Edits to a minibinder against a Vibrio cytolysin secretion protein

The target was a cytolysin secretion protein from Vibrio, or possibly one domain of it: MPNKSTIMIRVLTLLPSLFAGHAFSDIQLLGSGSDISQLVAEHYQQPVRVYDGNLSERDALYINVGSASSQDIDIAKLHVVNGEIVIVDLRLLTNDEDKIEQSQKITGLGSDAPVVITGIYQGDNIINSIVADVRNENGDSIMNSSAELESLNQSLVHALERLNFGGE

The starting design was a 71-residue minibinder: MPAYTKEIEVPADILERLADGRPRRLVVEGETADGQPVEKTVPVIPERNPKRIVIKMKSDEPINRVRVILE

This is the structural model for those sequences.
Amino acid sequence: MPNKSTIMIRVLTLLPSLFAGHAFSDIQLLGSGSDISQLVAEHYQQPVRVYDGNLSERDALYINVGSASSQDIDIAKLHVVNGEIVIVDLRLLTNDEDKIEQSQKITGLGSDAPVVITGIYQGDNIINSIVADVRNENGDSIMNSSAELESLNQSLVHALERLNFGGE
Amino acid sequence: MPAYTKEIEVPADILERLADGRPRRLVVEGETADGQPVEKTVPVIPERNPKRIVIKMKSDEPINRVRVILE
Repeated sequence: MPNKSTIMIRVLTLLPSLFAGHAFSDIQLLGSGSDISQLVAEHYQQPVRVYDGNLSERDALYINVGSASSQDIDIAKLHVVNGEIVIVDLRLLTNDEDKIEQSQKITGLGSDAPVVITGIYQGDNIINSIVADVRNENGDSIMNSSAELESLNQSLVHALERLNFGGE
Repeated sequence: MPAYTKEIEVPADILERLADGRPRRLVVEGETADGQPVEKTVPVIPERNPKRIVIKMKSDEPINRVRVILE
């Protein structure tokens, strides 16, 4: 009685490599997240995750300075020096002197801006202060709470586009 | 730690381009004494026909060679 039972079993390993092989542009957090980190992640349709020590050149580091440890500050500074994209959120600091001190520590330039972003633009590391005193036709400040978050988000997205976040 | 304040008046040709009242961004470009490029991105929501806009920059270093760009 003939019996053919020789079976060459091929292990098919097609799916995890396909999906795991794609690099994504992530936003990694030092300290707590915020409305800004969430809105930016939603704009780029990217997950927000906790910093894991492995920031790629396609990623952005977000540090919420008011909730960050001194070690997190030192980590952010290292990534700034490496020319990686770093978003420095100063909004939990309640006075200008603290904002200037902490932003100087991370970026090398003290600023009283609510948000600072750094990265390589046209071959140079830039330091971009997001949102400043804005005046209307009469010289009055036009910053208001209902528009401020949207303006920060749009300005931060604009700055990220200049730094090629999410691009090839 | 010393703090420096610089007031930058927005040039008239840029003010004219803001006259449509649409939300815009001004980019103030400059550099530190050591040549570190710095920028400030400023949202502008002009009501209409802006007459004078002054941008204030506060930093722990002087910022030089300042230019205003409408984006």

All structures and outcomes here came from comparing computed predictions, and none was measured.

The first mutant changed E to A at binder position 61 and came out behind the starting design in the prediction. This loop glutamate had rested against target L109. With alanine the binder could not be placed reliably, so the loss of that contact was only a possible cause.

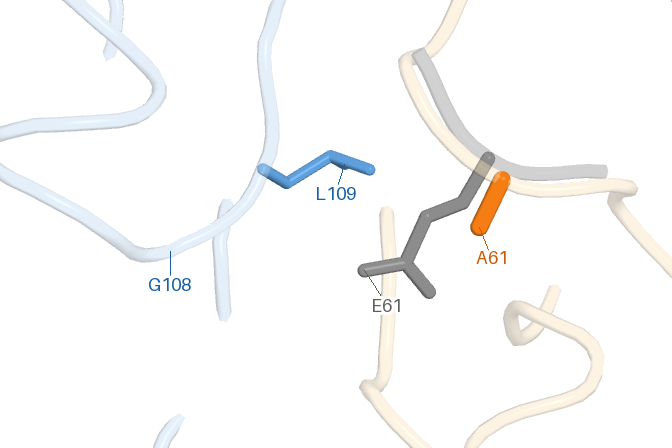
E to A at position 61, overlaid on the earlier pose near target G108 and L109, with the old side chain gray, the new one orange and target residues blue. Each close-up shows one of several predicted models, with close polar atoms joined by dashes; the text goes by what most predictions agree on, which may be fewer bonds.

Changing E to S at position 29, in the binder's second strand, was predicted to destabilize the complex. E29 had only grazed target R162, and the mutant's binding mode was uncertain. The acid may have supplied a useful attraction to that arginine.

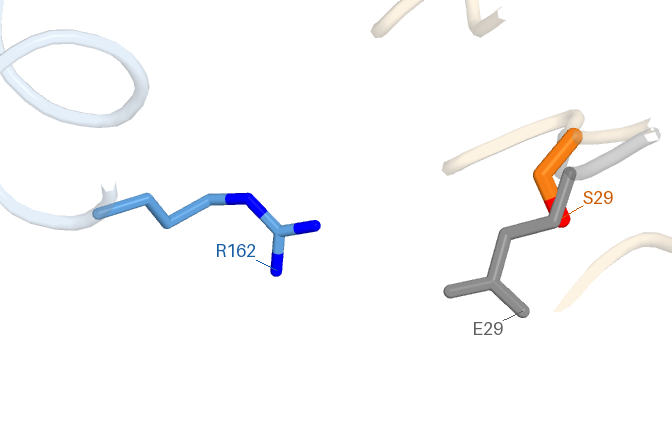
E to S at position 29, overlaid on the earlier pose beside target R162.

The edit D to E at position 60 was a predicted loss. The binder's loop aspartate had lain against target I100 and G110, hydrogen bonding to the G110 backbone through both its main chain and its side chain. No dependable pose emerged for glutamate, but since the charge was unchanged, its extra length was the likely problem.

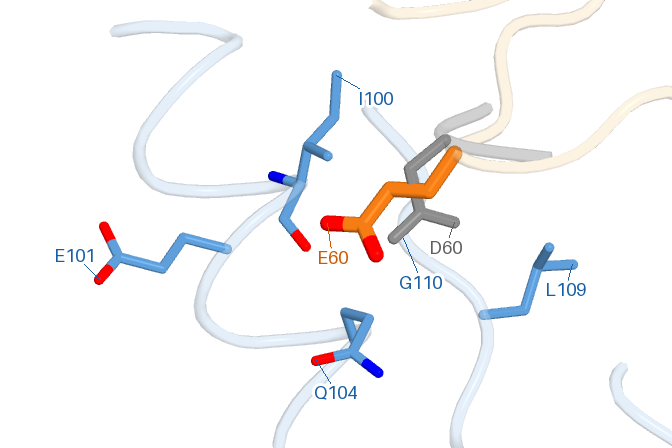
D to E at position 60, overlaid on the earlier pose near target I100, Q104 and G110.

With E to G at position 39 and S to P at position 59, the modelled interaction got much weaker. E39, in the binder's third strand, had paired backbones with target I127 and S129, hydrogen bonded to N128 and formed a salt bridge with R162. Binder S59 had only brushed target L109 and G110. Glycine and proline both tend to disrupt strands, so either could explain why the mutant found no clear placement.

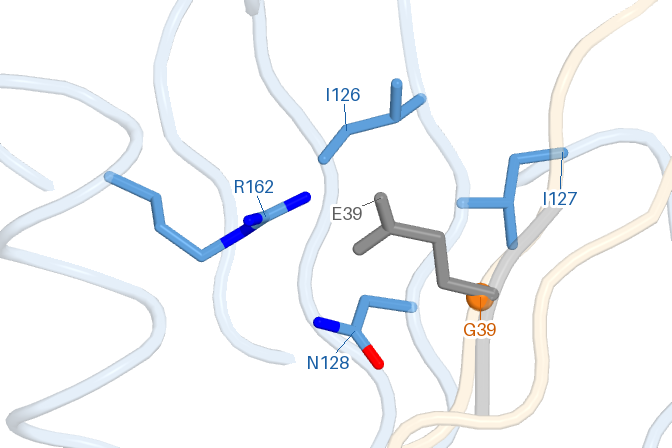
E to G at position 39, overlaid on the earlier pose near target I127, N128 and R162.

Combining K to L at position 40 with P to V at position 43 was predicted to be strongly deleterious. In the parent sequence, still the starting design, K40 had touched target S129, and P43 had met target V131 and S151. The mutant's geometry was too uncertain to interpret, and neither edit could be blamed alone.

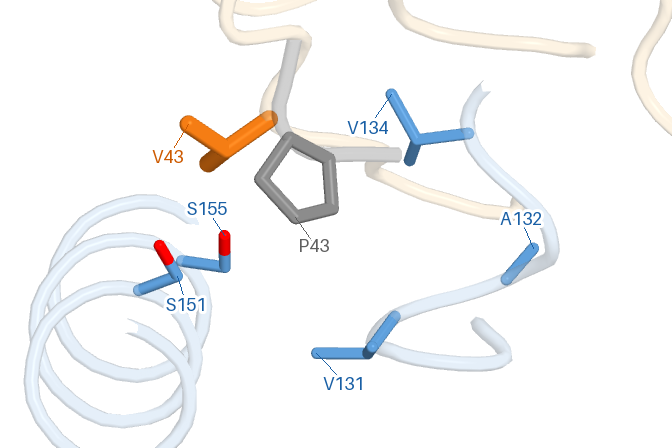
P to V at position 43, overlaid on the earlier pose near target V131 and S151.

The mutant carrying R to I at position 25 and E to S at position 71 came out ahead in the prediction and became the parent sequence. Isoleucine kept the arginine's contact with H158 on a target helix, while the terminal serine kept a hydrogen bond to H158 but gave up the salt bridge to target R162. Binder I45 gained a backbone hydrogen bond with target I142, and binder K40 a hydrogen bond to target S129. The two edits' contributions could not be separated.

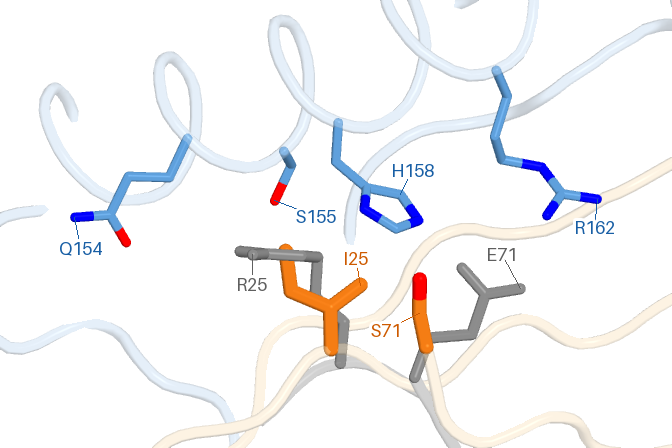
R to I at position 25 and E to S at position 71, with target H158 and R162.

After I to T at position 25, the modelled interaction got weaker. Isoleucine had leaned on target H158, whereas threonine held no lasting contact with the target. This suggested that a small polar side chain covered the histidine ring poorly.

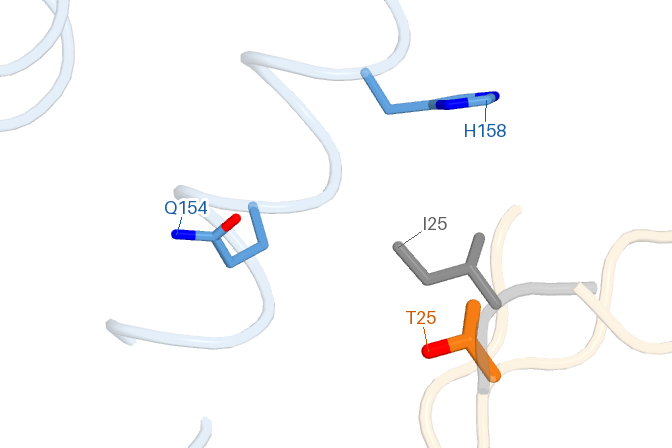
I to T at position 25, with target Q154 and H158.

Together, P to L at position 23 and D to E at position 60 were predicted to destabilize the complex. Leucine reached target Q154, where proline had only skimmed target N144. Glutamate retained the main-chain pairing with target G110 but lost the side-chain hydrogen bond, and binder I45 lost its bond to target I142. These losses may have outweighed the new contact.

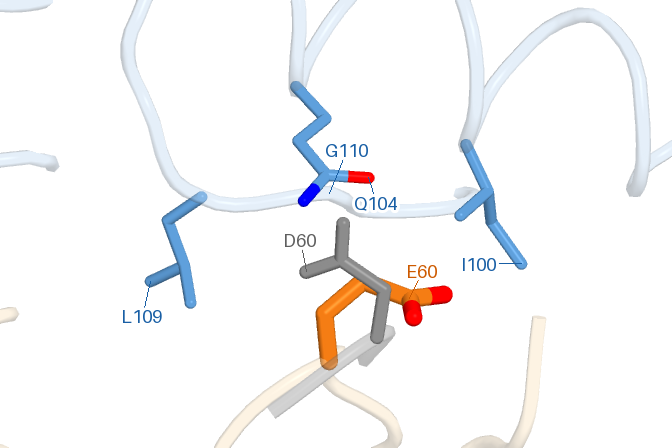
D to E at position 60, with target I100, Q104, L109 and G110.

The edit P to M at position 43 was predicted to stabilize the complex and was carried forward. In the parent sequence, proline had made a backbone hydrogen bond with target N144. Methionine instead lay along the target helix at S151 and Q154, with its backbone bonded to S155. A long, flexible side chain and a freed backbone amide plausibly suited this surface.

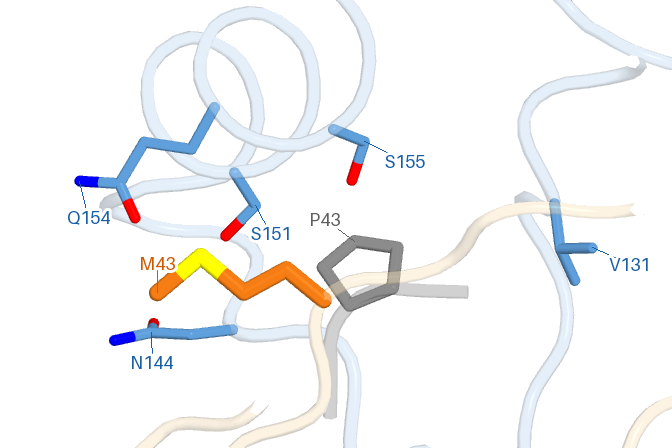
P to M at position 43, with target N144, S151, Q154 and S155.

A mutant with A to V at position 3 and K to S at position 58 was predicted to be neutral. Valine made fuller contact with target I100. Serine hydrogen bonded to target D112 but lacked the lysine's backbone bonds to that residue and its salt bridge with target D96. Gains and losses may have cancelled, and neither edit was kept.

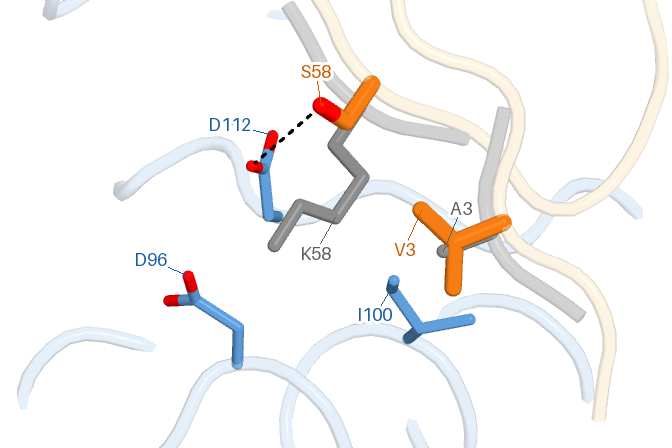
K to S at position 58 and A to V at position 3, with target D96, I100 and D112.

Changing D to R at position 60 gave a predicted loss. Arginine added a salt bridge to target E97 and a hydrogen bond to Q104, yet lacked the aspartate's side-chain bond to the G110 backbone, and binder E61 left target L109. The short aspartate's fit seemed to matter more than the added polar contacts.

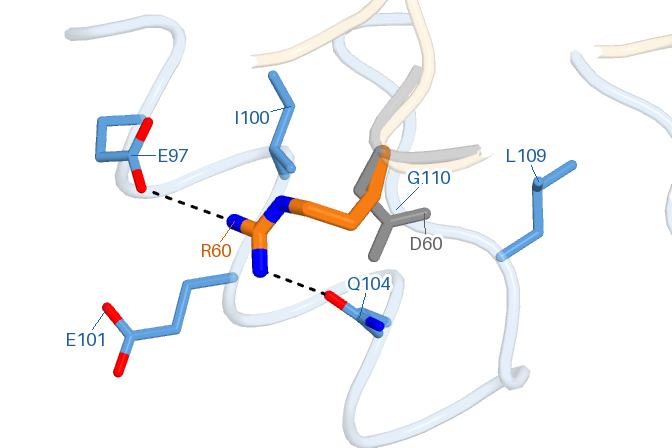
D to R at position 60, with target E97, I100, Q104 and G110.

Made alone on the current parent sequence, D to E at position 60 came out far behind in the prediction. Glutamate reached target Q104 but again lacked the side-chain bond to G110, and binder I63 lost touch with target L109. One extra methylene probably carried the carboxylate past its backbone partner.

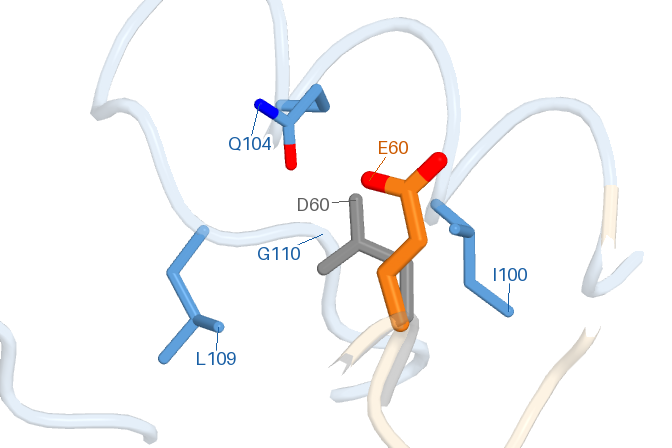
D to E at position 60, with target I100, Q104, L109 and G110.

On its own, K to L at position 40 was predicted to be beneficial, and it joined the parent sequence. Lysine had hydrogen bonded to target S129 and touched V131, and leucine kept only the V131 contact. A nonpolar side chain beside that valine may have avoided the cost of partly burying a charge. The earlier loss with this edit might therefore have reflected the accompanying valine at binder position 43, or the different background.

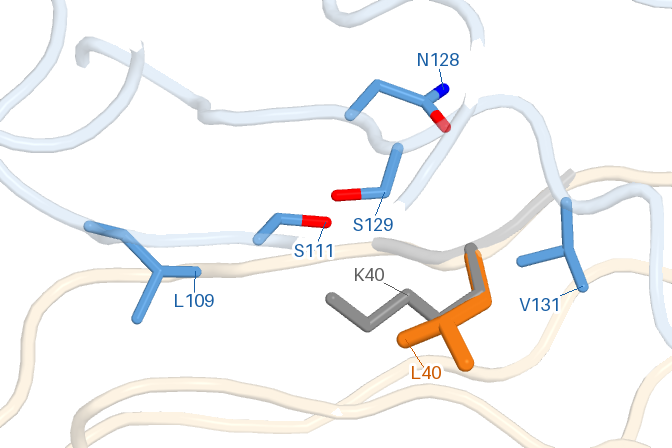
K to L at position 40, with target L109, S129 and V131.

Pairing M to Y at position 43 with S to E at position 71 left the modelled interaction about the same, and neither edit was retained. Tyrosine preserved the methionine's helix contacts and added a hydrogen bond to target E150. Glutamate traded the hydrogen bond with target H158 for a salt bridge with R162. Both may have been tolerated, or their effects may have offset each other.

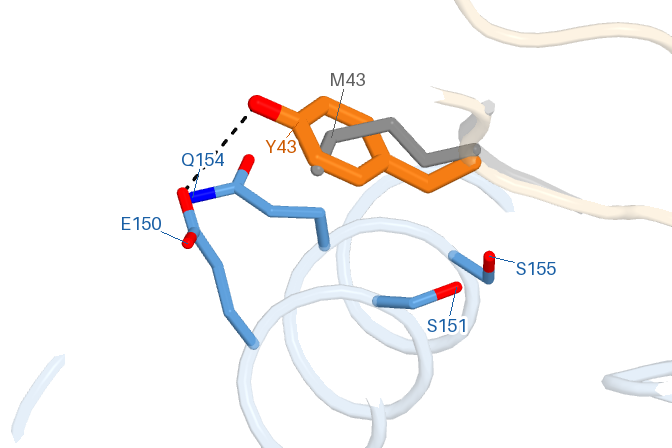
M to Y at position 43, with target E150, S151, Q154 and S155.

The edit S to M at position 71 brought a large predicted loss. Serine had hydrogen bonded to target H158, and with methionine no trustworthy arrangement of the complex was found. The binder's terminus appeared to need a polar partner for target H158 or R162, as serine and glutamate had each provided.

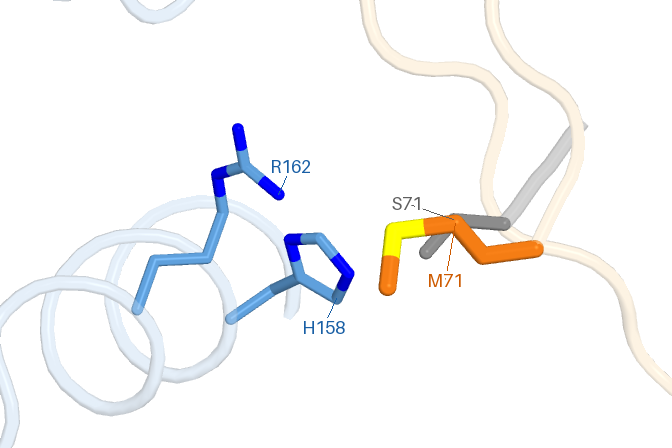
S to M at position 71, overlaid on the earlier pose near target H158 and R162.

Changing I to V at position 25 made little difference in the prediction, and isoleucine stayed. Valine still sat against target H158. Since valine and threonine are similar in shape, their different outcomes pointed to nonpolar character as the useful feature here.

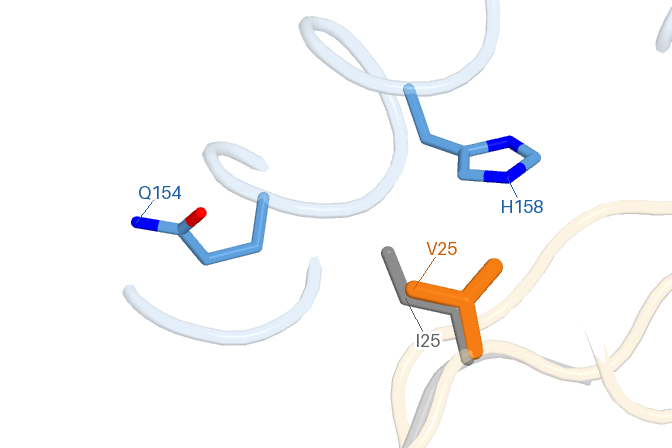
I to V at position 25, with target Q154 and H158.

The mutant with T to Q at position 41 and V to M at position 54 came out level in the prediction and was not kept. Glutamine maintained the backbone pairing with target S129 and V131 and added hydrogen bonds to H158 and the S155 backbone. Methionine preserved the backbone bond to target R135. The contacts did not explain why the additions brought no gain.

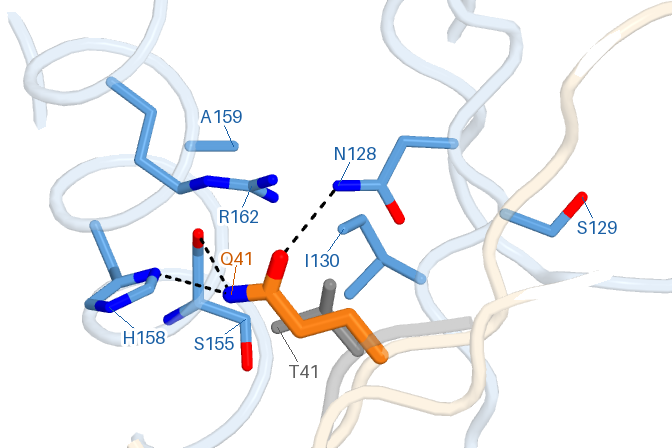
T to Q at position 41, with target N128, I130, S155 and H158.

The edit V to R at position 42 was predicted to destabilize the complex severely. Valine had nestled among target V131, V134 and M143. In the mutant the binder shifted, leaving arginine by target H158 and the like-charged R162, while binder Q36 and P37 lost their hydrogen bonds to the target strand. The hydrophobic patch probably could not accommodate a long, charged side chain.

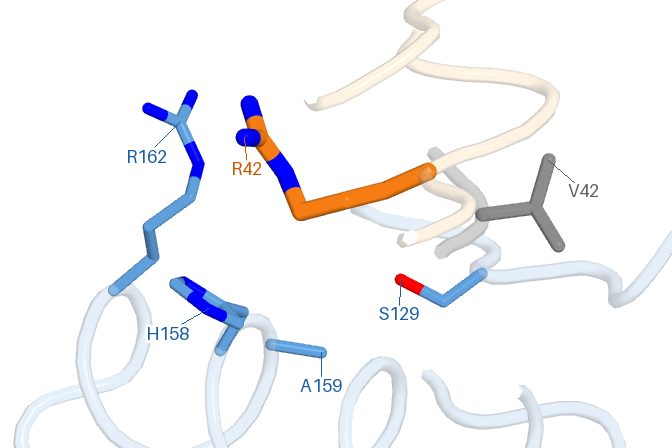
V to R at position 42, with the old binder overlaid on the new pose near target H158 and R162.

The best design carried R to I at position 25, K to L at position 40, P to M at position 43 and E to S at position 71. It came out far ahead of the start in the prediction, with a confidently modelled interface: MPAYTKEIEVPADILERLADGRPRILVVEGETADGQPVELTVMVIPERNPKRIVIKMKSDEPINRVRVILS

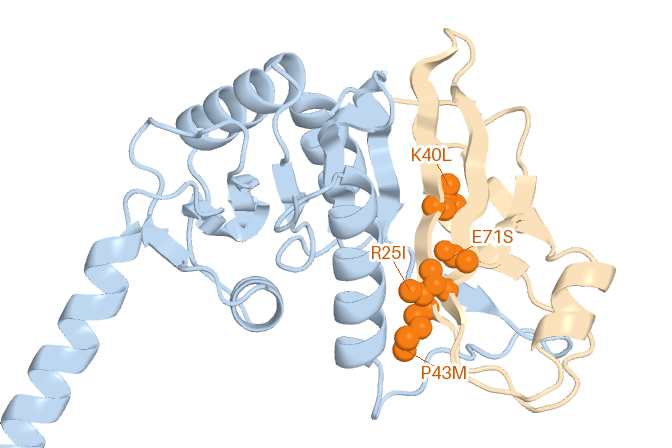
The whole final complex, with the target pale blue, the binder pale orange and side chains that differ from the start as orange spheres.

The predictions favored a binder whose third strand paired with target I127, S129 and V131 through positions 37, 39 and 41, with further backbone bonds from positions 52, 54 and 56 to target E137, R135 and D133. On the third strand they favored leucine at 40 beside target V131, a compact hydrophobic residue at 42, and methionine, or perhaps tyrosine, at 43 against the target helix, while E39 supplied a salt bridge to target R162. Target H158 was best served by isoleucine or valine at binder position 25 and a polar residue at 71, and target G110 by aspartate at 60. The predictions argued against glutamate or arginine at binder position 60, arginine at 42, threonine at 25, methionine at 71, shortening the glutamates at 29 and 61, and combining glycine at 39 with proline at 59.